Q: What is the target?

A: Phage tail assembly chaperone G from Liquorilactobacillus, or possibly one domain of it.

Q: Here is the target sequence: MAYEIELDVGGEKKKFVRNEPPMLREMTKALIVQQQQLKMYSKNDGPNEDDFNKNEKNLANFAVSFWKNQFKADQFITGCDKNNMDILNSAIADSLGGGNEDSPKKSQPKTSTKQ

And the starting design, an 85-residue minibinder: SLVSEEEVEEVIRKARELEREVLAEFERRYKRSKNGKVVEEEAKQYLNIIKYIERLAASGSEASLFQAEFALSRLQNFFRVLKSQ

Here is the predicted structure of the unmutated complex.
Amino acid sequence: MAYEIELDVGGEKKKFVRNEPPMLREMTKALIVQQQQLKMYSKNDGPNEDDFNKNEKNLANFAVSFWKNQFKADQFITGCDKNNMDILNSAIADSLGGGNEDSPKKSQPKTSTKQ
Amino acid sequence: SLVSEEEVEEVIRKARELEREVLAEFERRYKRSKNGKVVEEEAKQYLNIIKYIERLAASGSEASLFQAEFALSRLQNFFRVLKSQ
């Protein structure tokens, strides 16, 4: 039951780990991400610049909290590449509804969620 | 640089598969709904996101494809939560 993220910090790849289930703080931040993304993606003209800036900020605030302040928001923004998309999505999804005692699959190898 | 046509086609294929699941789920909700207008508006929201994903992927840039892939994975999560209600 570990969430590992790998960031490029100053040219070096560093791993950061969360071993605890998400708590109320993570659940709240995940809801903020979800609500903002749902609204911005559904706009008739698509997201504008402010939407993307807010989404970036919300994702960073979630990640910093989820990984217990082991890195700062700017380190996440500059060091997180697309290889971390699956772990970010898993962290957000588990914070929204999988934080109960009935979510034992967090120790499984990373898997792209198609559904 | 540009991404491969195969990567673009895969995202679009997944988006279209999700669209079919969305339509089926909202059709079921519409049949049980006391207010079909609310259900239709929710369905429009999901369909708009799918159209956005397809347009973004079709533009062919690495940045656009990355955003389309991320939006698709977020939409799959939105939909999974929706179905659990």

Where is the site?

A: It is a mostly helical surface that includes target Q34, Q37, L38, Y41, S42, M85 and N89, plus a loop carrying G46 and P47. The binder faces it with helices 2 and 3. Every structure and binding effect here is computed rather than measured.

Q: Would Q45M, Y46H and R74Q make the binder better?

A: Probably not; the prediction is worse. In the parent sequence, Q45 rests on target L38 and S42, R74 hydrogen-bonds to target Q37 and touches I92, and Y46 has no stable partner. This candidate has no reliable pose, so its new contacts are unknown.

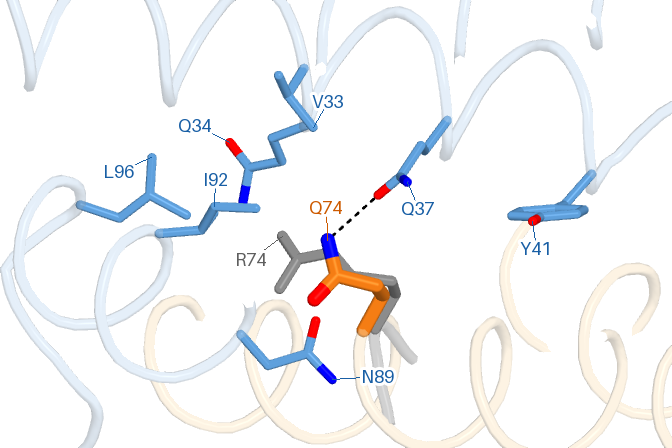
R74Q near target Q37, Y41 and I92, with the old side chain gray, the new one orange and target residues blue. Throughout, dashed lines are the polar contacts of just the one model drawn; some don't hold up in repeat predictions, and the text doesn't count them.

Q: Any binding benefit from V38A, Q45M and F70M?

A: None; the set is a predicted liability. Binder V38 has no lasting contact, but F70 lies against target L59, M85 and N89. Replacing that ring and Q45 with flexible methionines alters both helices at once, and the placement becomes uncertain.

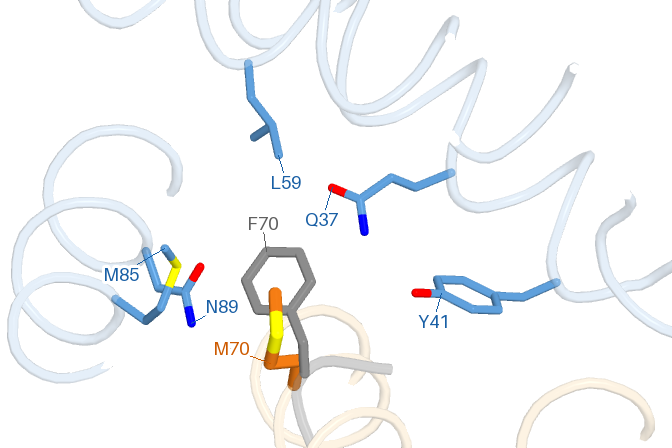
F70M beside target L59, M85 and N89.

Q: How would binding shift with Q45M, N77V and S84P?

A: It would likely weaken. Binder N77 only grazes target N89 and A93, and S84 makes no regular contact, though proline could disturb the end of helix 3. No clear pose emerges. Q45M recurs in these losses, but never alone.

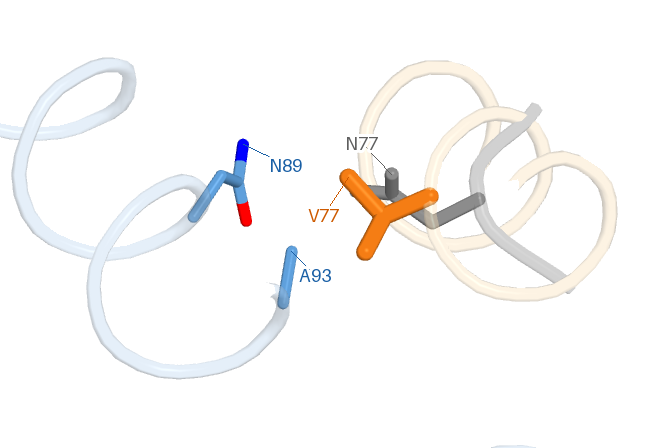
N77V beside target N89 and A93.

Q: Can I order E54L, R74Q and F78V without worrying about losing binding?

A: No, predicted binding drops. Binder E54 is outside the interface, while F78 covers target Q34, Q37 and L38. Shortening both F78 and R74 may loosen helix 3 around target Q37, but there is no dependable pose to check.

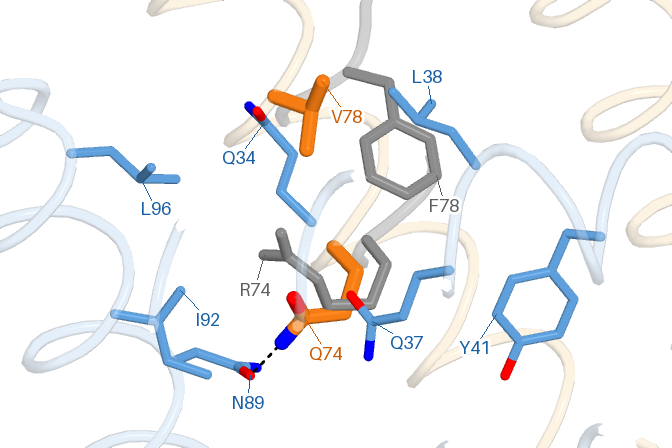
R74Q and F78V near target Q34, Q37 and L38.

Q: Would I49V, Q67P and F78P be a gain or a loss?

A: A large predicted loss, with no convincing pose. Binder I49 sits on target Y41 and S42, and Q67 brushes target F52. Proline cannot donate a backbone hydrogen bond, so two within helix 3 plausibly distort it.

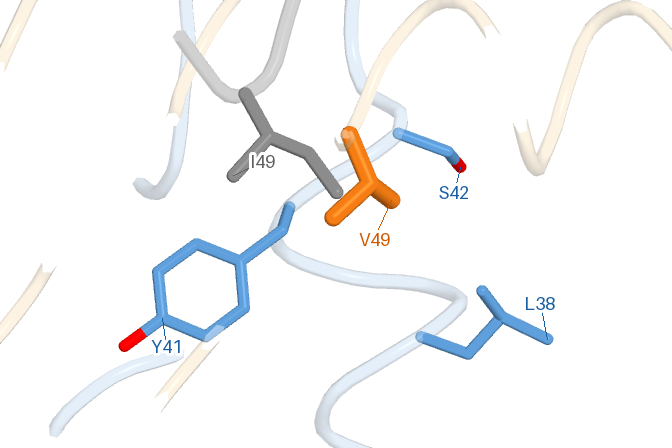
I49V beside target L38, Y41 and S42.

Q: Would R74E, R80D and V81L improve the binder?

A: Probably not; it looks worse in the model, and its placement is unclear. Glutamate cannot donate the hydrogen bond that R74 gives target Q37. Binder R80 and V81 have no steady partners, though two charge reversals on one helix may matter in themselves.

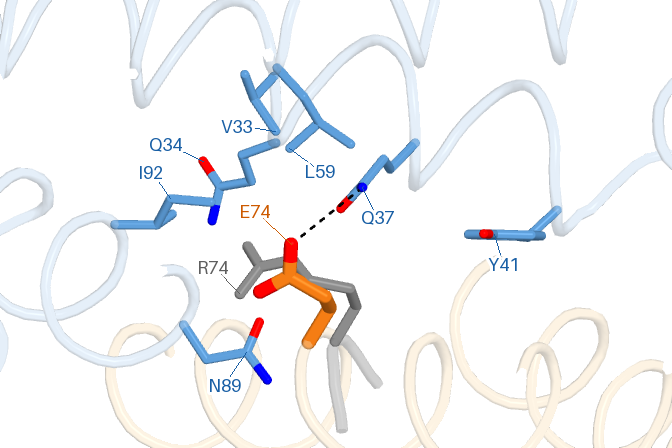
R74E near target Q37, N89 and I92.

Q: Is there any benefit from N48V, Y52L and F78Y?

A: None; predicted binding is far worse. Binder N48 hydrogen-bonds to the backbone of target S42, which a valine side chain cannot do. Y52 spreads over target Y41, G46 and P47, a surface that may suit a flat ring better than leucine. F78Y adds a hydroxyl near target Q34. With no trustworthy pose, these effects stay entangled.

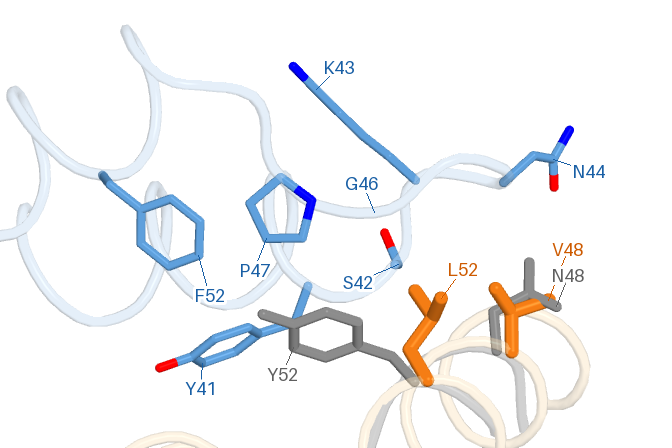
Y52L and N48V laid onto the parent's pose, near target Y41, S42, G46 and P47.

Q: How would binding respond to A43G, R74Q and N77V?

A: It would probably not shift, so the parent stays. Q74 still touches target Q37 but hydrogen-bonds to N89 instead, V77 settles on target A93, and position 43 remains out of contact. Binder I49 and F78 pick up target L38 and L96 respectively, while Q45 loses its contact with target S42 and N48 its hydrogen bond there. The exchanges seem to cancel.

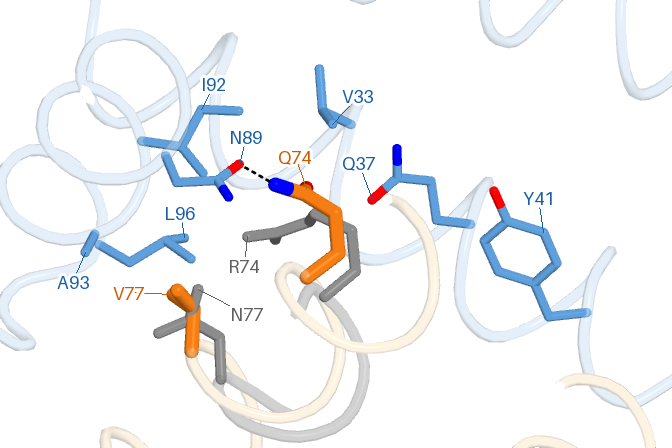
R74Q and N77V near target Q37, N89 and A93.

Q: Can I order N48S, I49D and S73T without losing binding?

A: No, binding likely drops. Serine may be too short for N48's bond to the target S42 backbone, and aspartate puts a charge where I49 meets target Y41. Threonine keeps the hydroxyl that S73 offers target N89, but adds a branch. These are inferences, since the pose is unresolved.

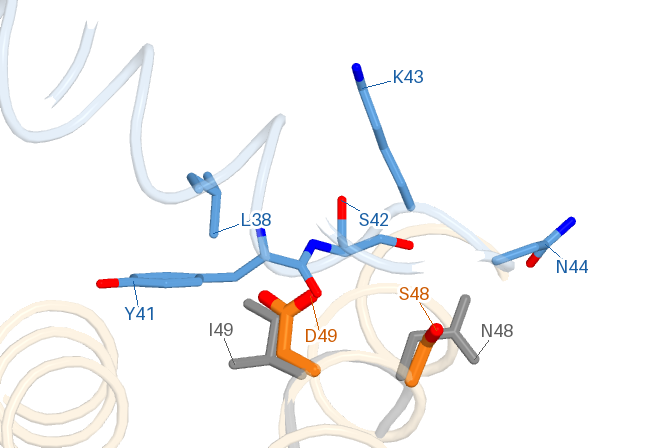
I49D and N48S laid onto the parent's pose, near target Y41 and S42.

Q: Would Q45E, I49A and F78N be a gain or a loss?

A: A predicted gain, and this becomes the parent sequence. Each new side chain keeps part of the old footprint: E45 on target S42, A49 on Y41 and N78 on Q34. The binder shifts, bringing its Y46 onto target L38 and its N77 onto target A93. Less bulk at 49 and 78 may allow a better seating, although shrinking them did not help in other combinations.

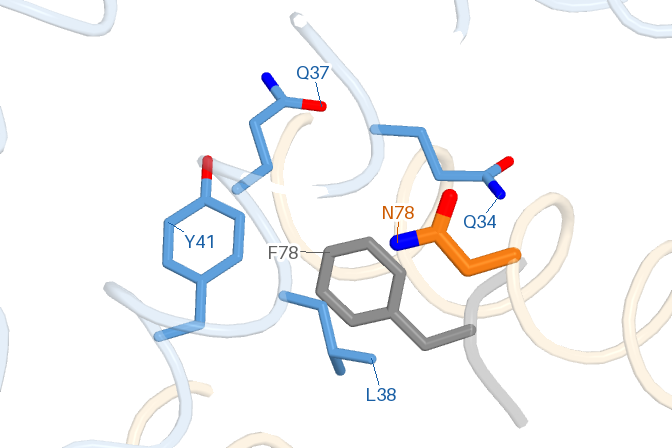
F78N beside target Q34, Q37 and L38.

Q: Would R29I, E62M and S84T make that parent better?

A: Probably not; predicted binding is worse. Binder E62 forms a salt bridge with target K82, which methionine cannot keep. T84 reaches target E101, binder E45 gains a salt bridge to target K39, and position 29 stays clear of the target. With one bridge traded for another, the contacts do not readily explain the drop.

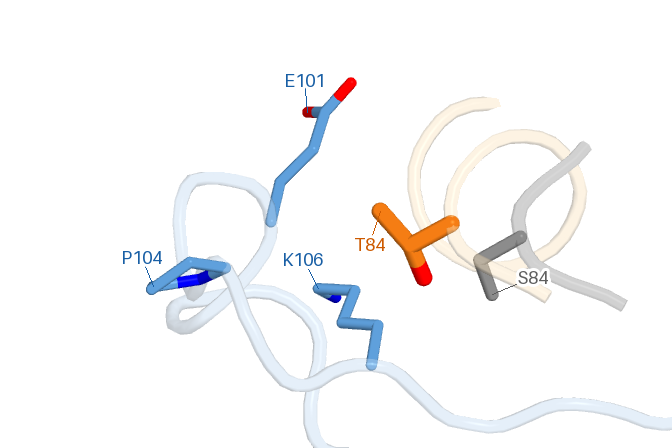
S84T near target E101, P104 and K106.

Q: Any binding benefit from A43G, F70M and R74Q?

A: Yes, a large predicted benefit, and all three carry forward. Q74 lies against target Q37 and Y41 and hydrogen-bonds to Y41. M70 keeps only target M85 from the old ring's contacts, and G43 touches nothing steadily.

The pose moves again. Binder E45 pairs with target K39, and R55 bonds to the backbone of target N44. Gone are binder N48's bond to target S42, E62's bridge to target K82 and F66's contact with target M85. Slimmer side chains may let helix 3 settle against Y41. All three mutations appear in earlier candidates that bring no gain, so context seems to matter.

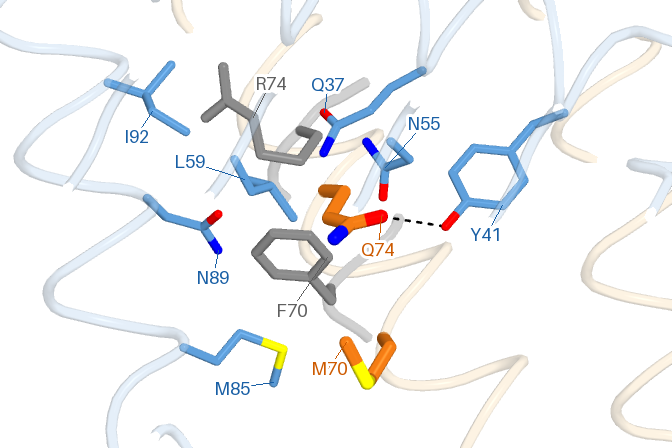
R74Q and F70M near target Q37, Y41 and M85.

Q: How would binding shift with A63E, N77V and V81T?

A: It would likely weaken sharply. In this parent, N77 hydrogen-bonds to the backbone of target N89, whereas valine just touches A93. T81 keeps V81's contacts with target A93 and L96 and turns the one with Q34 into a hydrogen bond. E63 has no partner, and binder Q74 loses its packing against target Y41. N77V may cost more now that the asparagine has a bond to lose.

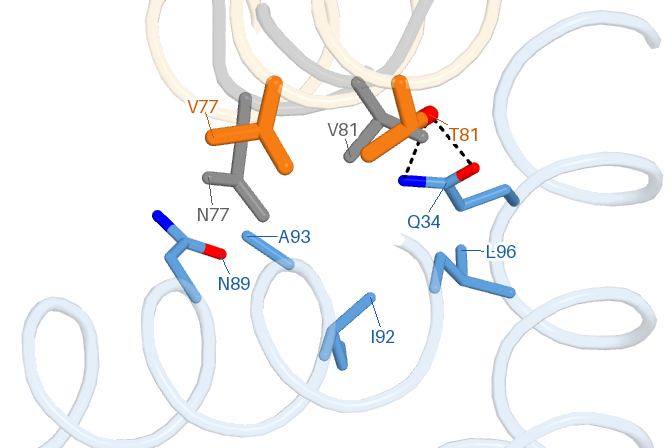
V81T and N77V near target Q34, N89, A93 and L96.

Q: Can I order R55M, L75I and R80Q without losing binding?

A: Yes, predicted binding holds steady, though the parent is kept. M55 gives up the bond to the target N44 backbone, and Q80 loses faint contacts around target N89. I75 rests on target L38 and Y41, where leucine only skims L38. Either that compensates, or the arginines contribute little.

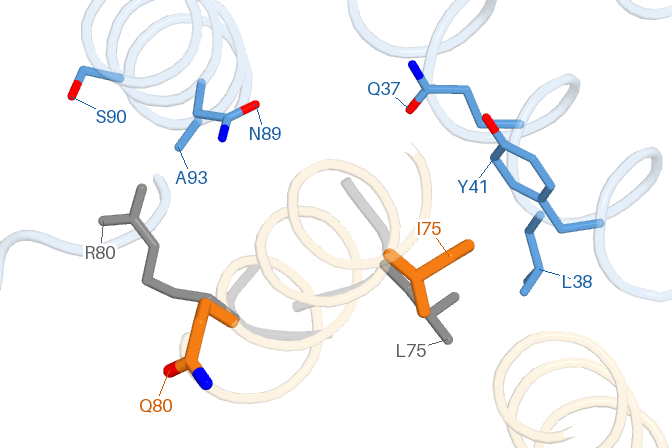
L75I and R80Q near target L38, Y41 and N89.

Q: Would E42L, E45M and F66A be a gain or a loss?

A: A predicted gain, giving a new parent sequence. M45 loses the salt bridge to target K39 but still lies across L38, K39 and S42. Binder L42 lightly touches target L38, and A66 lets go of target K82. Nonpolar side chains may suit L38 and the hydrocarbon stem of K39, though no mutation is isolated. The early losses therefore do not rule out methionine at 45.

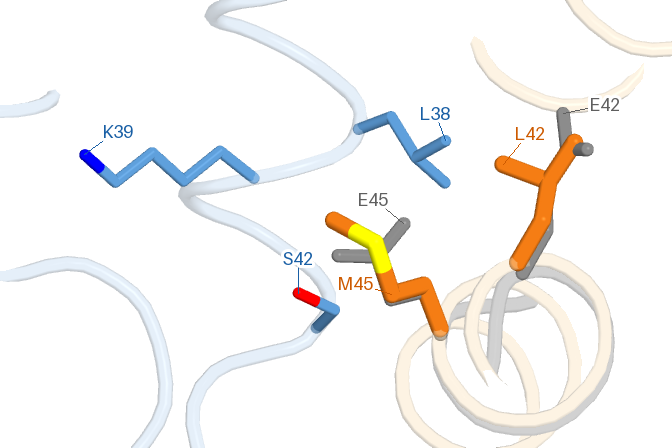
E45M and E42L beside target L38, K39 and S42.

Q: Would M70E, N78G and K83Y make the binder better?

A: Probably not; it looks far worse in the model. The parent's N78 hydrogen-bonds to both the side chain and backbone of target Q34, while glycine hardly reaches it and tends to destabilize helices. E70 leaves target M85 to bond with N89, and Y83 finds no partner. As the pose shifts, binder S73 and N77 lose their bonds to target N89. New contacts, including binder Y46 and L82 with target Q34, apparently do not compensate.

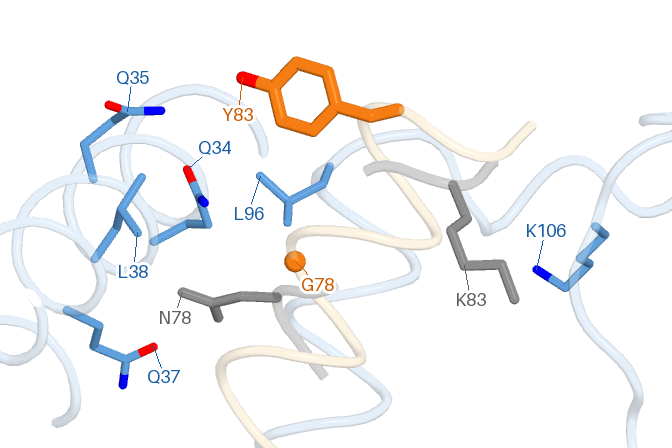
N78G and K83Y, with target Q34, L38, L96 and K106.

Q: Any benefit from Y52W, S73E and V81A?

A: None; they are a large predicted liability. W52 keeps the tyrosine's contacts with target Y41, G46 and P47. E73 forfeits serine's bond to target N89 and sits near D86, where like charges probably repel. A81 retains target A93 and L96 but misses Q34. The binder moves, its N77 loses the bond to target N89, and its N78 side chain lets go of target Q34, although the N78 backbone and binder Q85 bond there instead.

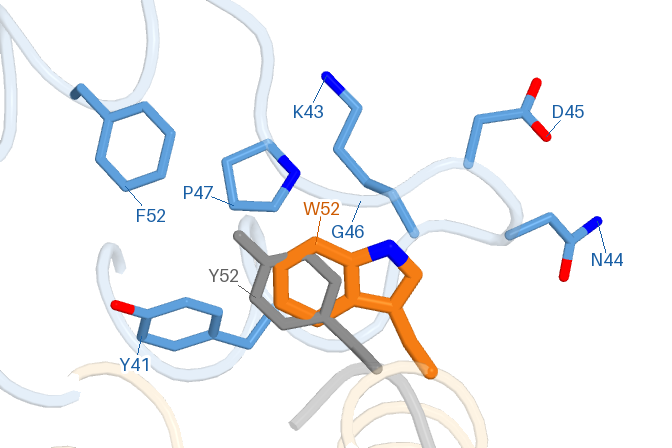
Y52W beside target Y41, G46 and P47.

Q: How would binding shift with Y46F, N77W and V81Q?

A: It would likely weaken greatly, and no credible pose remains. Y46F only removes a hydroxyl from the ring on target L38. Tryptophan may be too bulky for N77's place against target N89, and glutamine brings a longer, polar group to V81's contact with target A93 and L96.

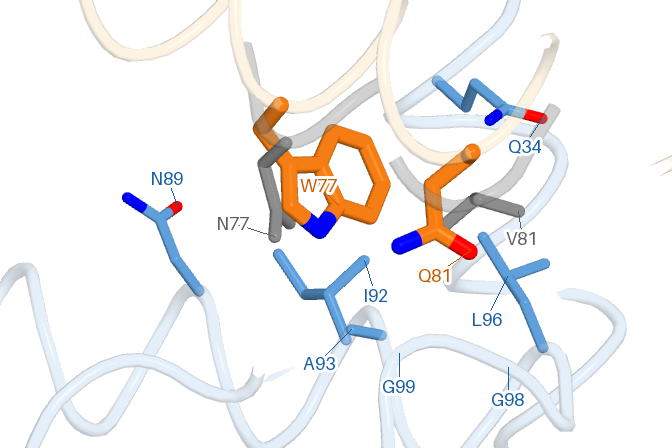
N77W and V81Q near target N89, A93 and L96.

Q: Which design is best overall?

A: The one carrying E42L, A43G, Q45M, I49A, F66A, F70M, R74Q and F78N. Its interface is modelled confidently, and it is predicted to bind far better than the start.

Its sequence is: SLVSEEEVEEVIRKARELEREVLAEFERRYKRSKNGKVVEELGKMYLNAIKYIERLAASGSEASLAQAEMALSQLQNNFRVLKSQ

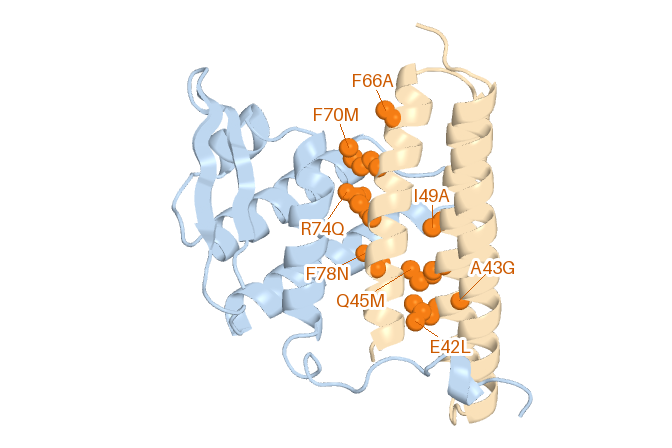
The final complex, with the target pale blue, the binder pale orange and side chains that differ from the start as orange spheres.

Q: What does this target want from a binder?

A: On helix 2, the predictions favor nonpolar cover for target L38, from M45 and Y46. They favor a small A49 against target Y41, N48 beside target S42, and an aromatic ring at 52 over target Y41, G46 and P47.

On helix 3, they favor neutral hydrogen-bonding side chains: Q74 for target Y41, S73 and N77 for target N89, and N78 for target Q34. Modest nonpolar residues flank these, with M70 on target M85, A71 on Y41, and V81 on A93 and L96. Salt bridges to target K39 and K82 appear dispensable.

The predictions disfavor prolines in helix 3, acidic residues at 49, 70, 73 or 74, and replacing N77, N78 or V81 once they engage the target. Every candidate combines mutations, so these preferences are inferred from sets, and a side chain that accompanies a loss in one parent can fit well in another.